Student: I have two sequences to work from, and I'd like to know what the target is and where the binder sits on it.
Target, a DUF861 domain-containing protein from Actinomycetota: MGASLAPRLPVTTTEESRMAPTAPHFDDPLTLALDVIGPKPNATRGEPVESGKVLFSDAHSETGVWECTAGAFAARREGYRETFCVIAGRGVLRNEDGTETQLAPGALVVTPEGWVGEWDITETVRKVYVVSYTEPRAA
Starting binder, a 70-residue minibinder: GREELREALRAHIEGRVGIPAVFRVLGGFSEEEVLDLLDELSRSASPEQRKRAARLVRGVLYVIKNPRTR

Computed backbone of the complex, before any changes:
């Protein structure tokens, strides 16, 4: 009883004529020019300055590139979580329980909803991120 | 309660706990209540302790007041 009796191929009817969306792509996150946002108002040490560019956004999520210079700031995740990959720089996230999450090129990090902590950047960090909203946002 | 908050704030300005530990105990208090306790604790604070209090105000209270801050 082999797989030679393969099932019929799926068929899309003509009534579903609406075109599927395209898959946008974004070149060179390592070198992408970012818009300066400004000094972090939530800084706890130094004067870290953030920059960023939103590349994709919908009701469920935001994808972009972000950069922040050396310094520390307090942060929390309320109403969203964030997944990010560090593509340049160094630092740590200080967690409420006293542990530290290392930030270095290649680190894939998730800060879940409810996370509270402190970023402490020692070399300018650049990250590719996805913010995922707990509740879809109104259009 | 208020005594738990006071001790957390004191521990922070004295350098015994970091910023994230303070987030846990702030629930249920107004900004005014927190600032009043910080004023009280800061009256006898050293220069280093005053710097830690200022970092708490700038960092933690800002994030609480501005929930869209990342």
């Amino acid at each position: 009883m082999g797989a030679s009796l393969a099932p019929r191929l799926p068929v899309t009817t003509t009534e579903e004529s609406r075109m599927a969306p395209t898959a946008p792509h974004f070149d060179d996150p390592l070198t992408l020019a970012l818009d300066v946002i400004g000094p972090k108002p939530n800084a706890t040490r130094g004067e870290p300055v953030e920059s960023g560019k939103v590349l994709f956004s919908d009701a469920h999520s935001e994808t972009g590139v972000w950069e922040c210079t050396a310094g520390a700031f307090a942060a929390r995740r309320e109403g969203y979580r964030e997944t990010f990959c560090v593509i340049a720089g160094r630092g740590v996230l200080r967690n409420e329980d006293g542990t530290e999450t290392q930030l270095a090129p290649g680190a894939l990090v998730v800060t879940p909803e409810g996370w509270v902590g402190e970023w402490d950047i020692t070399e300018t960090v650049r990250k590719v991120y996805v913010v995922s909203y707990t509740e879809p946002r109104a259009a | 309660g208020r005594e738990e908050l006071r001790e957390a704030l004191r521990a922070h300005i004295e350098g015994r706990v970091g910023i994230p530990a303070v987030f846990r105990v702030l629930g249920g208090f107004s900004e005014e209540e927190v600032l009043d306790l910080l004023d009280e604790l800061s009256r006898s604070a050293s220069p280093e302790q005053r710097k830690r209090a200022a970092r708490l105000v700038r960092g933690v209270l800002y994030v609480i007041k501005n929930p869209r801050t990342r």

Tutor: The target belongs to a family named only as a domain of unknown function, and the sequence may be one domain of a larger protein. The modelled site is a sheet surface, with strand residues such as Glu62, Ala74, Arg76, Val116 and Glu118, edged by a loop running from Lys40 to Gly46. The starting binder covers it with helix 2, helix 4 and its C-terminal loop. Binder Ile19, Pro20 and Phe23 pack against the strands, binder Arg24 pairs with target Glu96, binder Tyr62 lies on target Pro41 and Asn42, and binder Arg70 pairs with target Glu62. Structures and binding effects alike are computed, not measured, and may be mistaken.

Student: Take I64V, near the end of the binder's helix 4, together with R70E, at the binder's last residue. How does that variant do?

Tutor: It is predicted to be severely damaging, so the starting design stays the best so far. Binder Arg70 had a salt bridge with target Glu62 and packed on target Tyr80, while Ile64 only grazed target Arg76. With both replacements, the model finds no dependable placement. A likely contributor is charge: glutamate at position 70 would bring a negative group towards the negative Glu62. The two replacements are not separated, though.

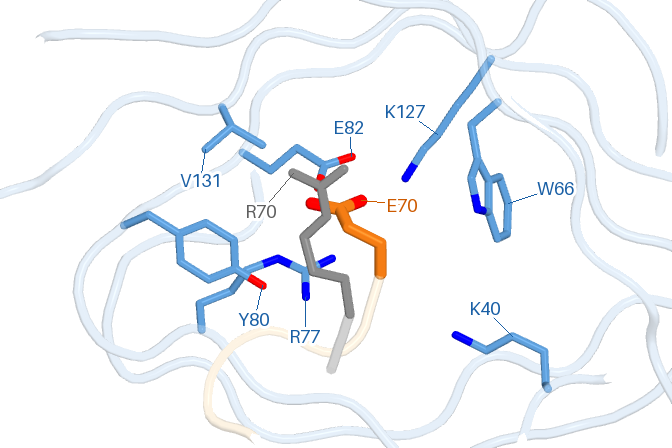
Close-up of R70E, with the old side chain in gray, the new one in orange and target residues, including Lys40, Tyr80 and Val131, in blue. In every panel, a dashed line is a polar contact in that particular model; some don't hold up in repeat predictions, and the text doesn't count them.

Student: What about P67E alone, in the binder's C-terminal loop?

Tutor: This variant is predicted to bind far more weakly, and it is not kept. Binder Pro67 made only slight contact with target Arg76 and Glu78, yet replacing it leaves the complex without a trustworthy pose. Proline restrains a loop's backbone and glutamate does not, so lost rigidity may matter more here than lost contact.

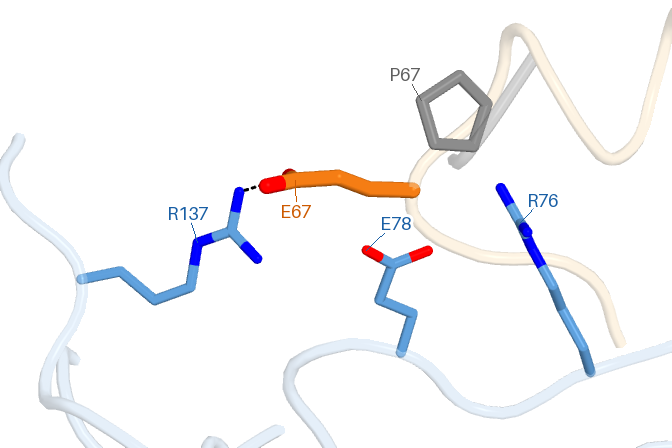
Close-up of P67E with target residues Arg76, Glu78 and Arg137.

Student: Next, G59F, in the middle of the binder's helix 4, with R70P at the C-terminus?

Tutor: The modelled interface deteriorates badly, and the starting design still leads. Binder Gly59 lay lightly against target Asn42, Ala43, Thr44 and Ala74, and Arg70 held its salt bridge with target Glu62. Neither set of contacts can be placed reliably in the variant. Phenylalanine is much larger than glycine, so crowding at position 59 is a reasonable suspect, but R70P may share the blame.

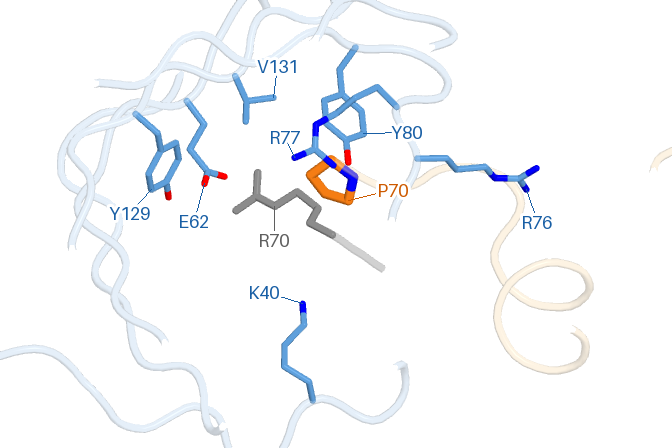
Close-up of R70P, laid onto the earlier design's pose, with target residues including Lys40, Glu62 and Tyr80.

Student: And H12V, in the binder's helix 1?

Tutor: It is predicted to improve binding by a large margin, and H12V is carried forward. Neither His12 nor Val12 steadily touches the target. Elsewhere, binder Ile19 gains target Ala74, Val63 gains Ala75, and Arg55 gains a hydrogen bond to the backbone of Gly46; binder Arg58 loses target Ala43 and its salt bridge with Glu47. These shifts don't clearly account for so large a gain.

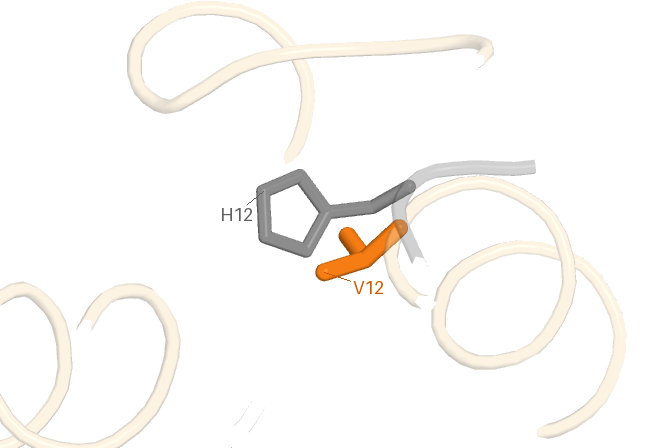
Close-up of H12V, where no target residue is close enough to be drawn.

Student: On top of H12V, try I19L in helix 2, V60I in helix 4, and P67Y and R70Y in the C-terminal loop, all on the binder.

Tutor: That variant greatly underperforms the best design so far in silico, and none of the four is kept. Binder Ile19 had packed on target Thr44, Ala74 and Glu118, Val60 and Pro67 had made slight contacts, and Arg70 had paired with target Glu62 and packed on Val131. The model no longer gives a reliable arrangement for any of them. Tyrosine at position 70 lacks the positive charge that suits Glu62, which may contribute, but four replacements cannot be told apart.

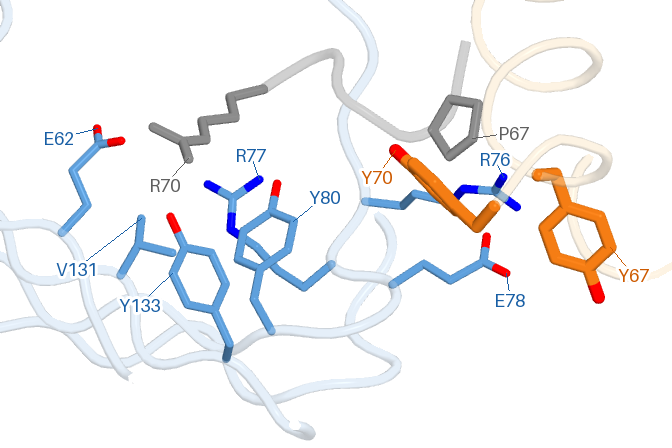
Close-up of R70Y and P67Y, laid onto the earlier design's pose, with target residues including Glu62, Glu78 and Val131.

Student: Another foursome on the binder: P20R in helix 2, R55P and V60L in helix 4, and R70H at the end?

Tutor: Predicted to be heavily damaging, it leaves the best design so far unchanged. Binder Pro20 had packed on target Asn95, Glu96, Val116 and Gly117. Arg55 had packed on Thr44 and hydrogen-bonded to the backbones of Ala43 and Gly46, Val60 had brushed Ala74, and Arg70 had paired with Glu62. No confident placement survives. Proline tends to disrupt a helix, so R55P is one plausible cause among four.

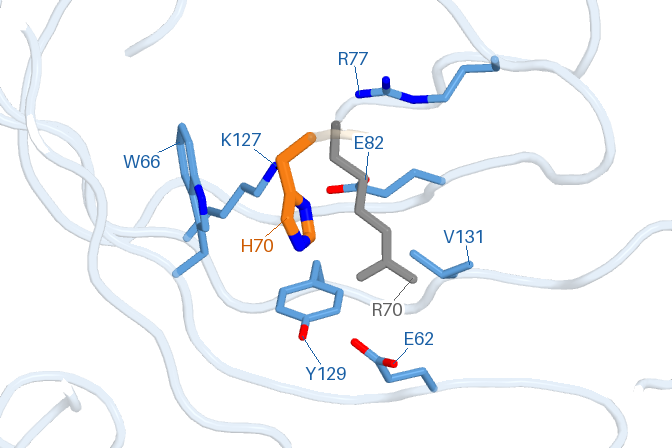
Close-up of R70H with target residues including Glu62, Trp66 and Val131.

Student: How about P20F in the binder's helix 2 with V60M in its helix 4?

Tutor: The pair is predicted to impair binding strongly, so it is set aside. This time there is a pose to examine. Phe20 keeps Pro20's target contacts, Asn95, Glu96, Val116 and Gly117, and adds Arg94; position 60 still only brushes Ala74. Binder Leu56 gains Thr44, but Ile19 loses Thr44 and Glu118, and Phe23 loses Ala74. The bulk of Phe20 may push its neighbours aside, though V60M could also play a part.

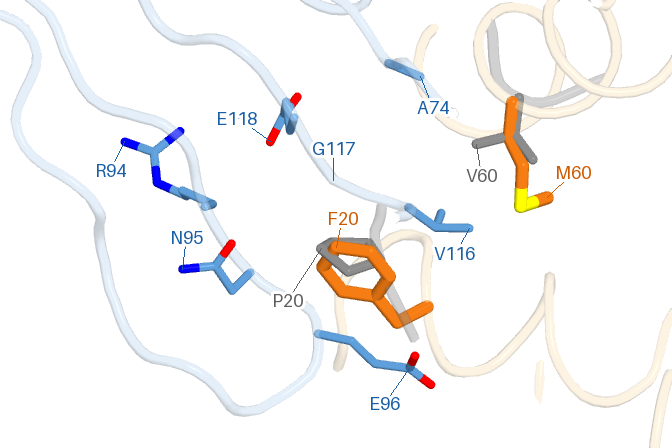
Close-up of P20F and V60M with target residues including Ala74, Arg94 and Val116.

Student: Then G59A by itself, in the binder's helix 4?

Tutor: Binding is predicted to be much weaker, and glycine stays. Binder Gly59 sits lightly against target Asn42, Ala43, Thr44 and Ala74, and with alanine the model loses its confident pose. Since this is the only replacement, the predicted harm belongs to it. The likely reason is size: there may be no room for even a small side chain.

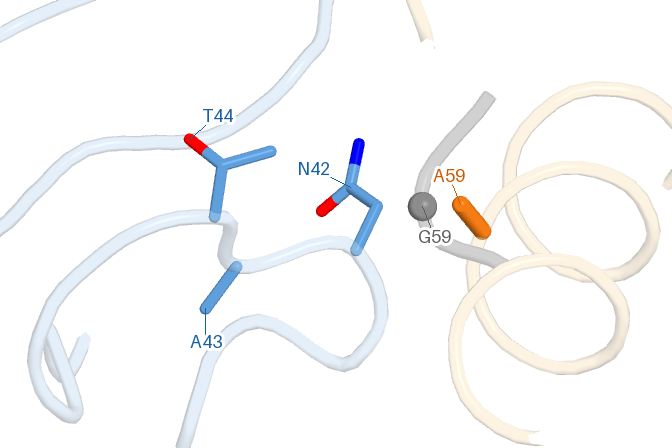
Close-up of G59A with target residues Asn42, Ala43 and Thr44.

Student: Now I19T in helix 2, Y62Q in helix 4, and P67H and T69N in the C-terminal loop of the binder?

Tutor: This variant falls far behind the best design so far in silico, and nothing from it is retained. Binder Ile19 had packed on target Thr44, Ala74 and Glu118, Tyr62 on Pro41 and Asn42, and Thr69 on Asn42, while Pro67 touched Arg76 lightly. All of this becomes uncertain. Glutamine lacks the aromatic ring that Tyr62 lays on the loop, which may hurt, but the effect can't be assigned to one replacement.

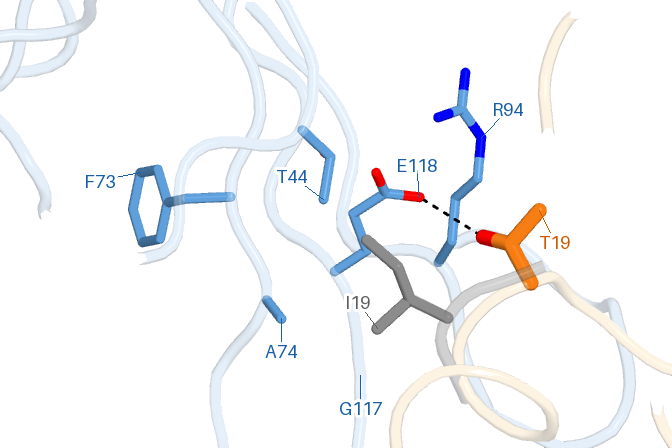
Close-up of I19T with target residues including Thr44, Ala74 and Glu118.

Student: What of G18R, in the loop just before the binder's helix 2, with L56Q in helix 4?

Tutor: The pair is predicted to be advantageous, and both replacements join H12V in the best design so far. Gly18 had no steady contact; Arg18 packs on target Arg94, despite the like charges. Position 56 brushes target Thr44 before and after, and binder Pro20 gains target Glu118. The contacts don't fully explain the gain, nor show which replacement earns it.

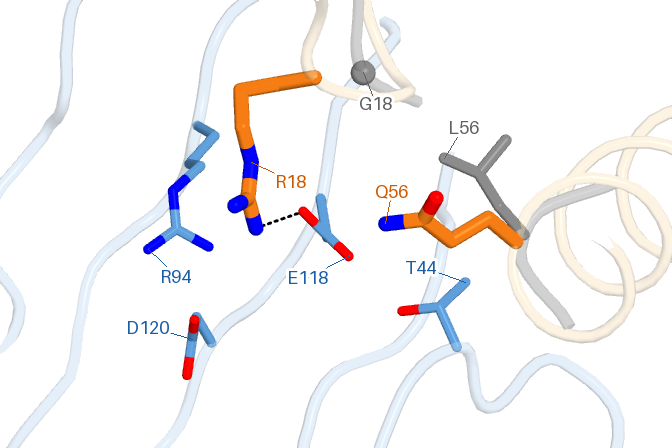
Close-up of G18R and L56Q with target residues Thr44, Arg94, Glu118 and Asp120.

Student: And S46T, in a binder loop?

Tutor: It is predicted to be tolerated, with essentially no change, so Ser46 stays. Neither side chain steadily touches the target. Binder Arg70 gains packing on target Val131, without a noticeable predicted benefit. Serine and threonine are both small and polar, which fits the flat result.

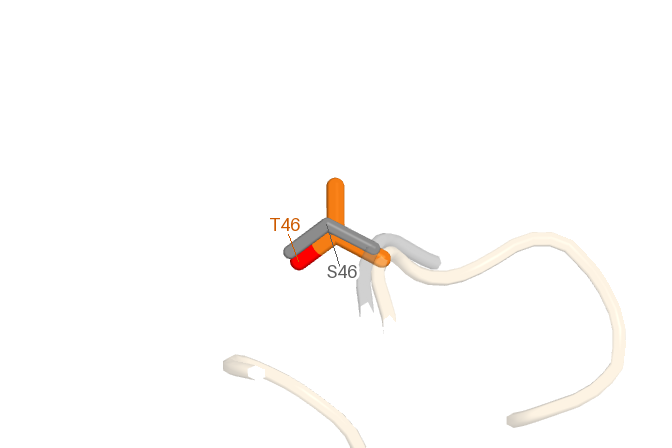
Close-up of S46T, where no target residue is close enough to be drawn.

Student: Let me combine P20V and F23Y in the binder's helix 2, R55Y in helix 4 and R70Y at the C-terminus.

Tutor: The combination is predicted to bind much more weakly, and it is dropped. Yet several contacts look healthy. Tyr23 loses target Ala74 but keeps Arg76 and Val116 and hydrogen-bonds to Arg76. Tyr55 spans Ala43, Thr44 and Arg45 and keeps the hydrogen bond to Gly46's backbone. Val20 packs on Val116 and Gly117, having lost Arg94, Asn95 and Glu118, and binder Ile19 also loses Glu118. Tyr70 packs on Tyr80 and Val131, and its backbone hydrogen-bonds to Lys40, but the salt bridge with Glu62 is gone. That lost charge pairing may weigh heavily, though the four remain tangled.

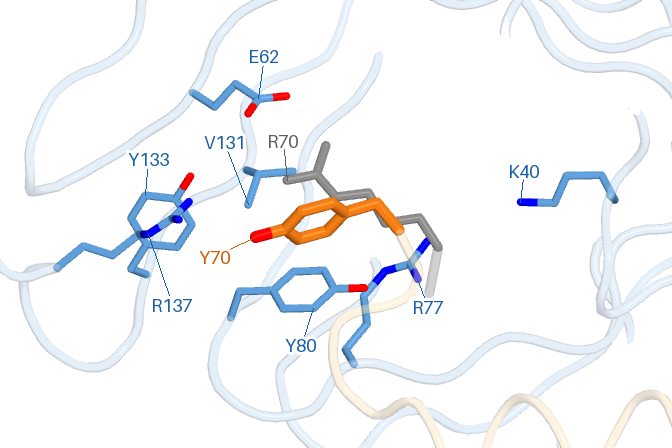
Close-up of R70Y with target residues including Lys40, Glu62 and Tyr80.

Student: Try R18K in the loop before helix 2, R55N and V60T in helix 4, and P67Y in the C-terminal loop, again on the binder.

Tutor: The modelled interface worsens greatly, and the best design so far holds. Lys18 still packs on target Arg94, and position 60 remains a marginal contact. Asn55, however, only skims Ala43 and Thr44, without Arg55's hydrogen bond to the backbone of Gly46. Tyr67 loses Pro67's packing on Glu78, and binder Phe23 loses Ala74. Asparagine's shorter side chain may reach the loop less well, but the other three could matter too.

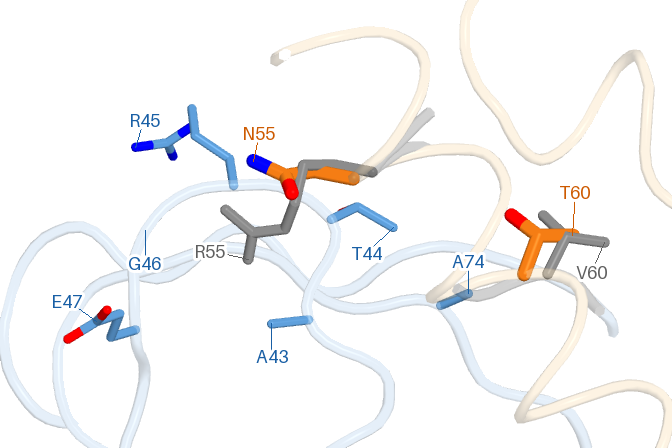
Close-up of R55N and V60T with target residues including Thr44, Gly46 and Ala74.

Student: A21S, in the binder's helix 2?

Tutor: Predicted binding hardly moves, so Ala21 remains. Both alanine and serine only skim target Glu96, and binder Arg70 picks up packing on Val131. The two side chains are similar in size, and a marginal contact gives the added polarity little to act on.

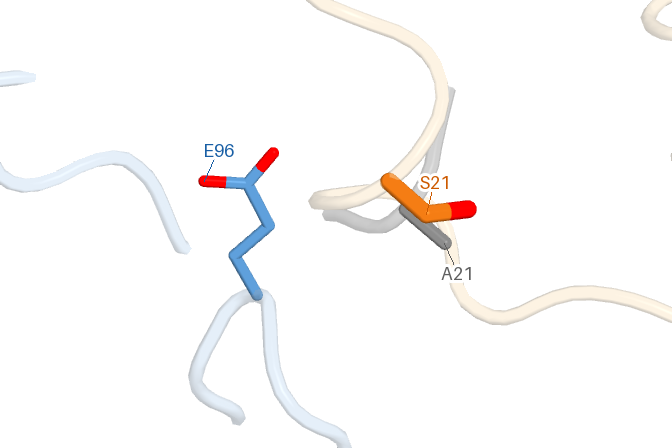
Close-up of A21S with target residue Glu96.

Student: And D39E, in the binder's helix 3?

Tutor: This one is predicted to be neutral, and Asp39 is kept. Neither residue steadily touches the target, and no other contact shifts. The replacement preserves the negative charge, consistent with so little change.

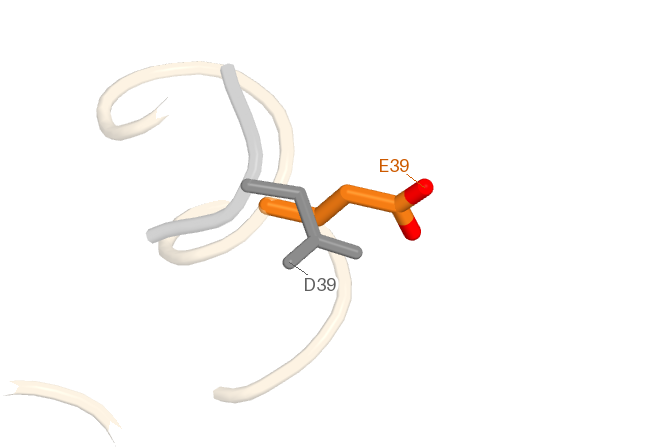
Close-up of D39E, where no target residue is close enough to be drawn.

Student: What does F23M do, in the binder's helix 2?

Tutor: It is predicted to impair binding plainly, so Phe23 stays. Met23 keeps target Arg76 and Val116 but loses Ala74. Around it, binder Arg18 moves from Arg94 to Gly98, Pro20 gains Val116 and Arg70 gains Val131. Methionine's flexible chain may settle less firmly here than a rigid ring, and the gains nearby don't make up for it in the prediction.

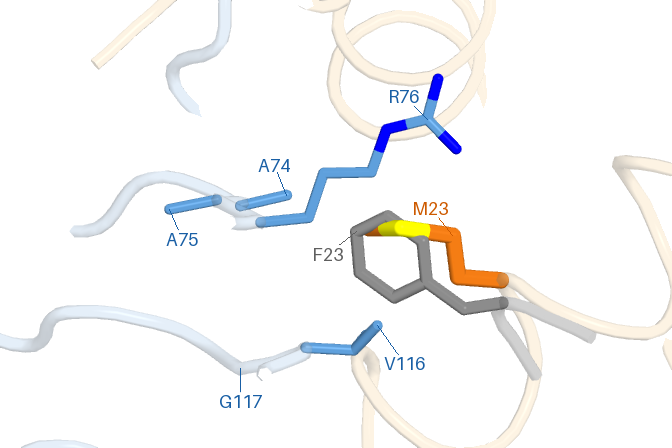
Close-up of F23M with target residues including Ala74, Arg76 and Val116.

Student: Last on my list: I19A and F23L in helix 2, G28P in a loop, and D36E in helix 3, all on the binder.

Tutor: Together they are predicted to bind more tightly, a plain gain, and all four are carried forward. Ala19 gives up Ile19's contacts with target Thr44, Ala74 and Glu118, and Leu23 keeps Val116 but not Ala74 or Arg76. Positions 28 and 36 have no steady contact before or after. Meanwhile binder Arg18 gains Glu118, and Pro20 trades Arg94, Asn95 and Gly117 for Ala74. Smaller side chains at 19 and 23 may let their neighbours settle closer, but no single replacement can be credited.

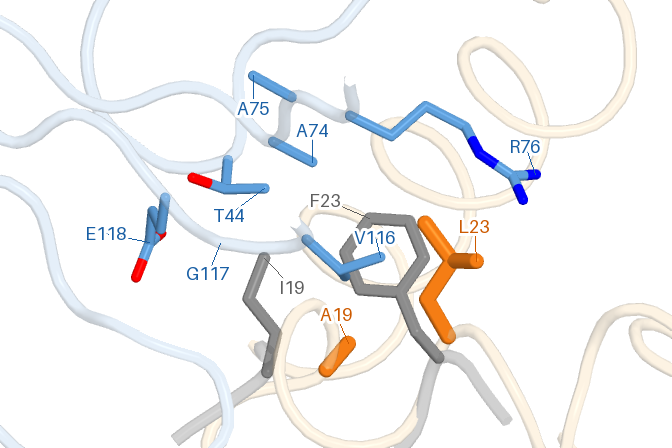
Close-up of F23L and I19A with target residues including Thr44, Ala74, Val116 and Glu118.

Student: So which design finishes on top?

Tutor: The last variant does, carrying H12V, G18R, I19A, F23L, G28P, D36E and L56Q. It is predicted to bind far more tightly than the starting design.
Final binder: GREELREALRAVIEGRVRAPAVLRVLGPFSEEEVLELLDELSRSASPEQRKRAARQVRGVLYVIKNPRTR

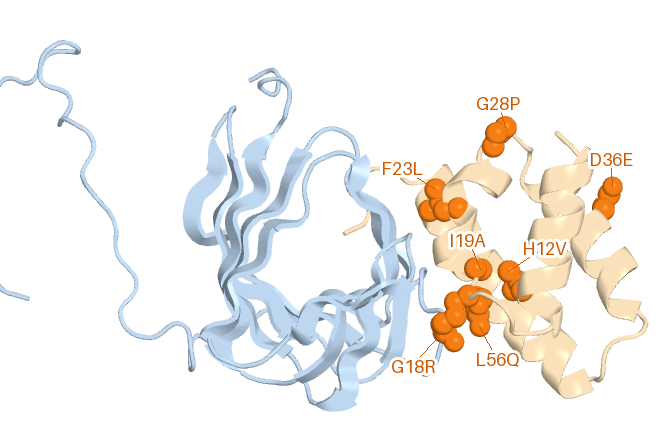
The whole final complex, with the target in pale blue, the binder in pale orange, and the side chains that differ from the start as orange spheres.

Student: What, then, does this target want from a binder?

Tutor: The predictions favor a positive C-terminus: binder Arg70 pairs with target Glu62, and every variant with Glu, Pro, Tyr or His there fares far worse, though always alongside other replacements. They favor Arg55 for the target's Thr44 to Gly46 loop, with the same caveat. Arg24, never replaced, pairs with Glu96, and in the final model Arg18 pairs with Glu118 despite lying near Arg94.

Between those charges, the surface suits compact packing. Val63, also never replaced, covers Asn42 and Ala74 to Arg76, and Pro20 lies on Ala74 and Glu118. At position 23, leucine does well in company, while methionine alone does worse. Tyr62 and Thr69 rest on the loop at Asn42, and were replaced only together, in a failing group.

The clearest warnings come from single replacements: keep Gly59, where even alanine is predicted to be very damaging, and keep Pro67 rather than glutamate. Avoid bulk where the helix runs close, and avoid negative charge facing Glu62. Finally, look beyond the interface: H12V, which touches nothing on the target, brings a large predicted gain that the contacts leave unexplained.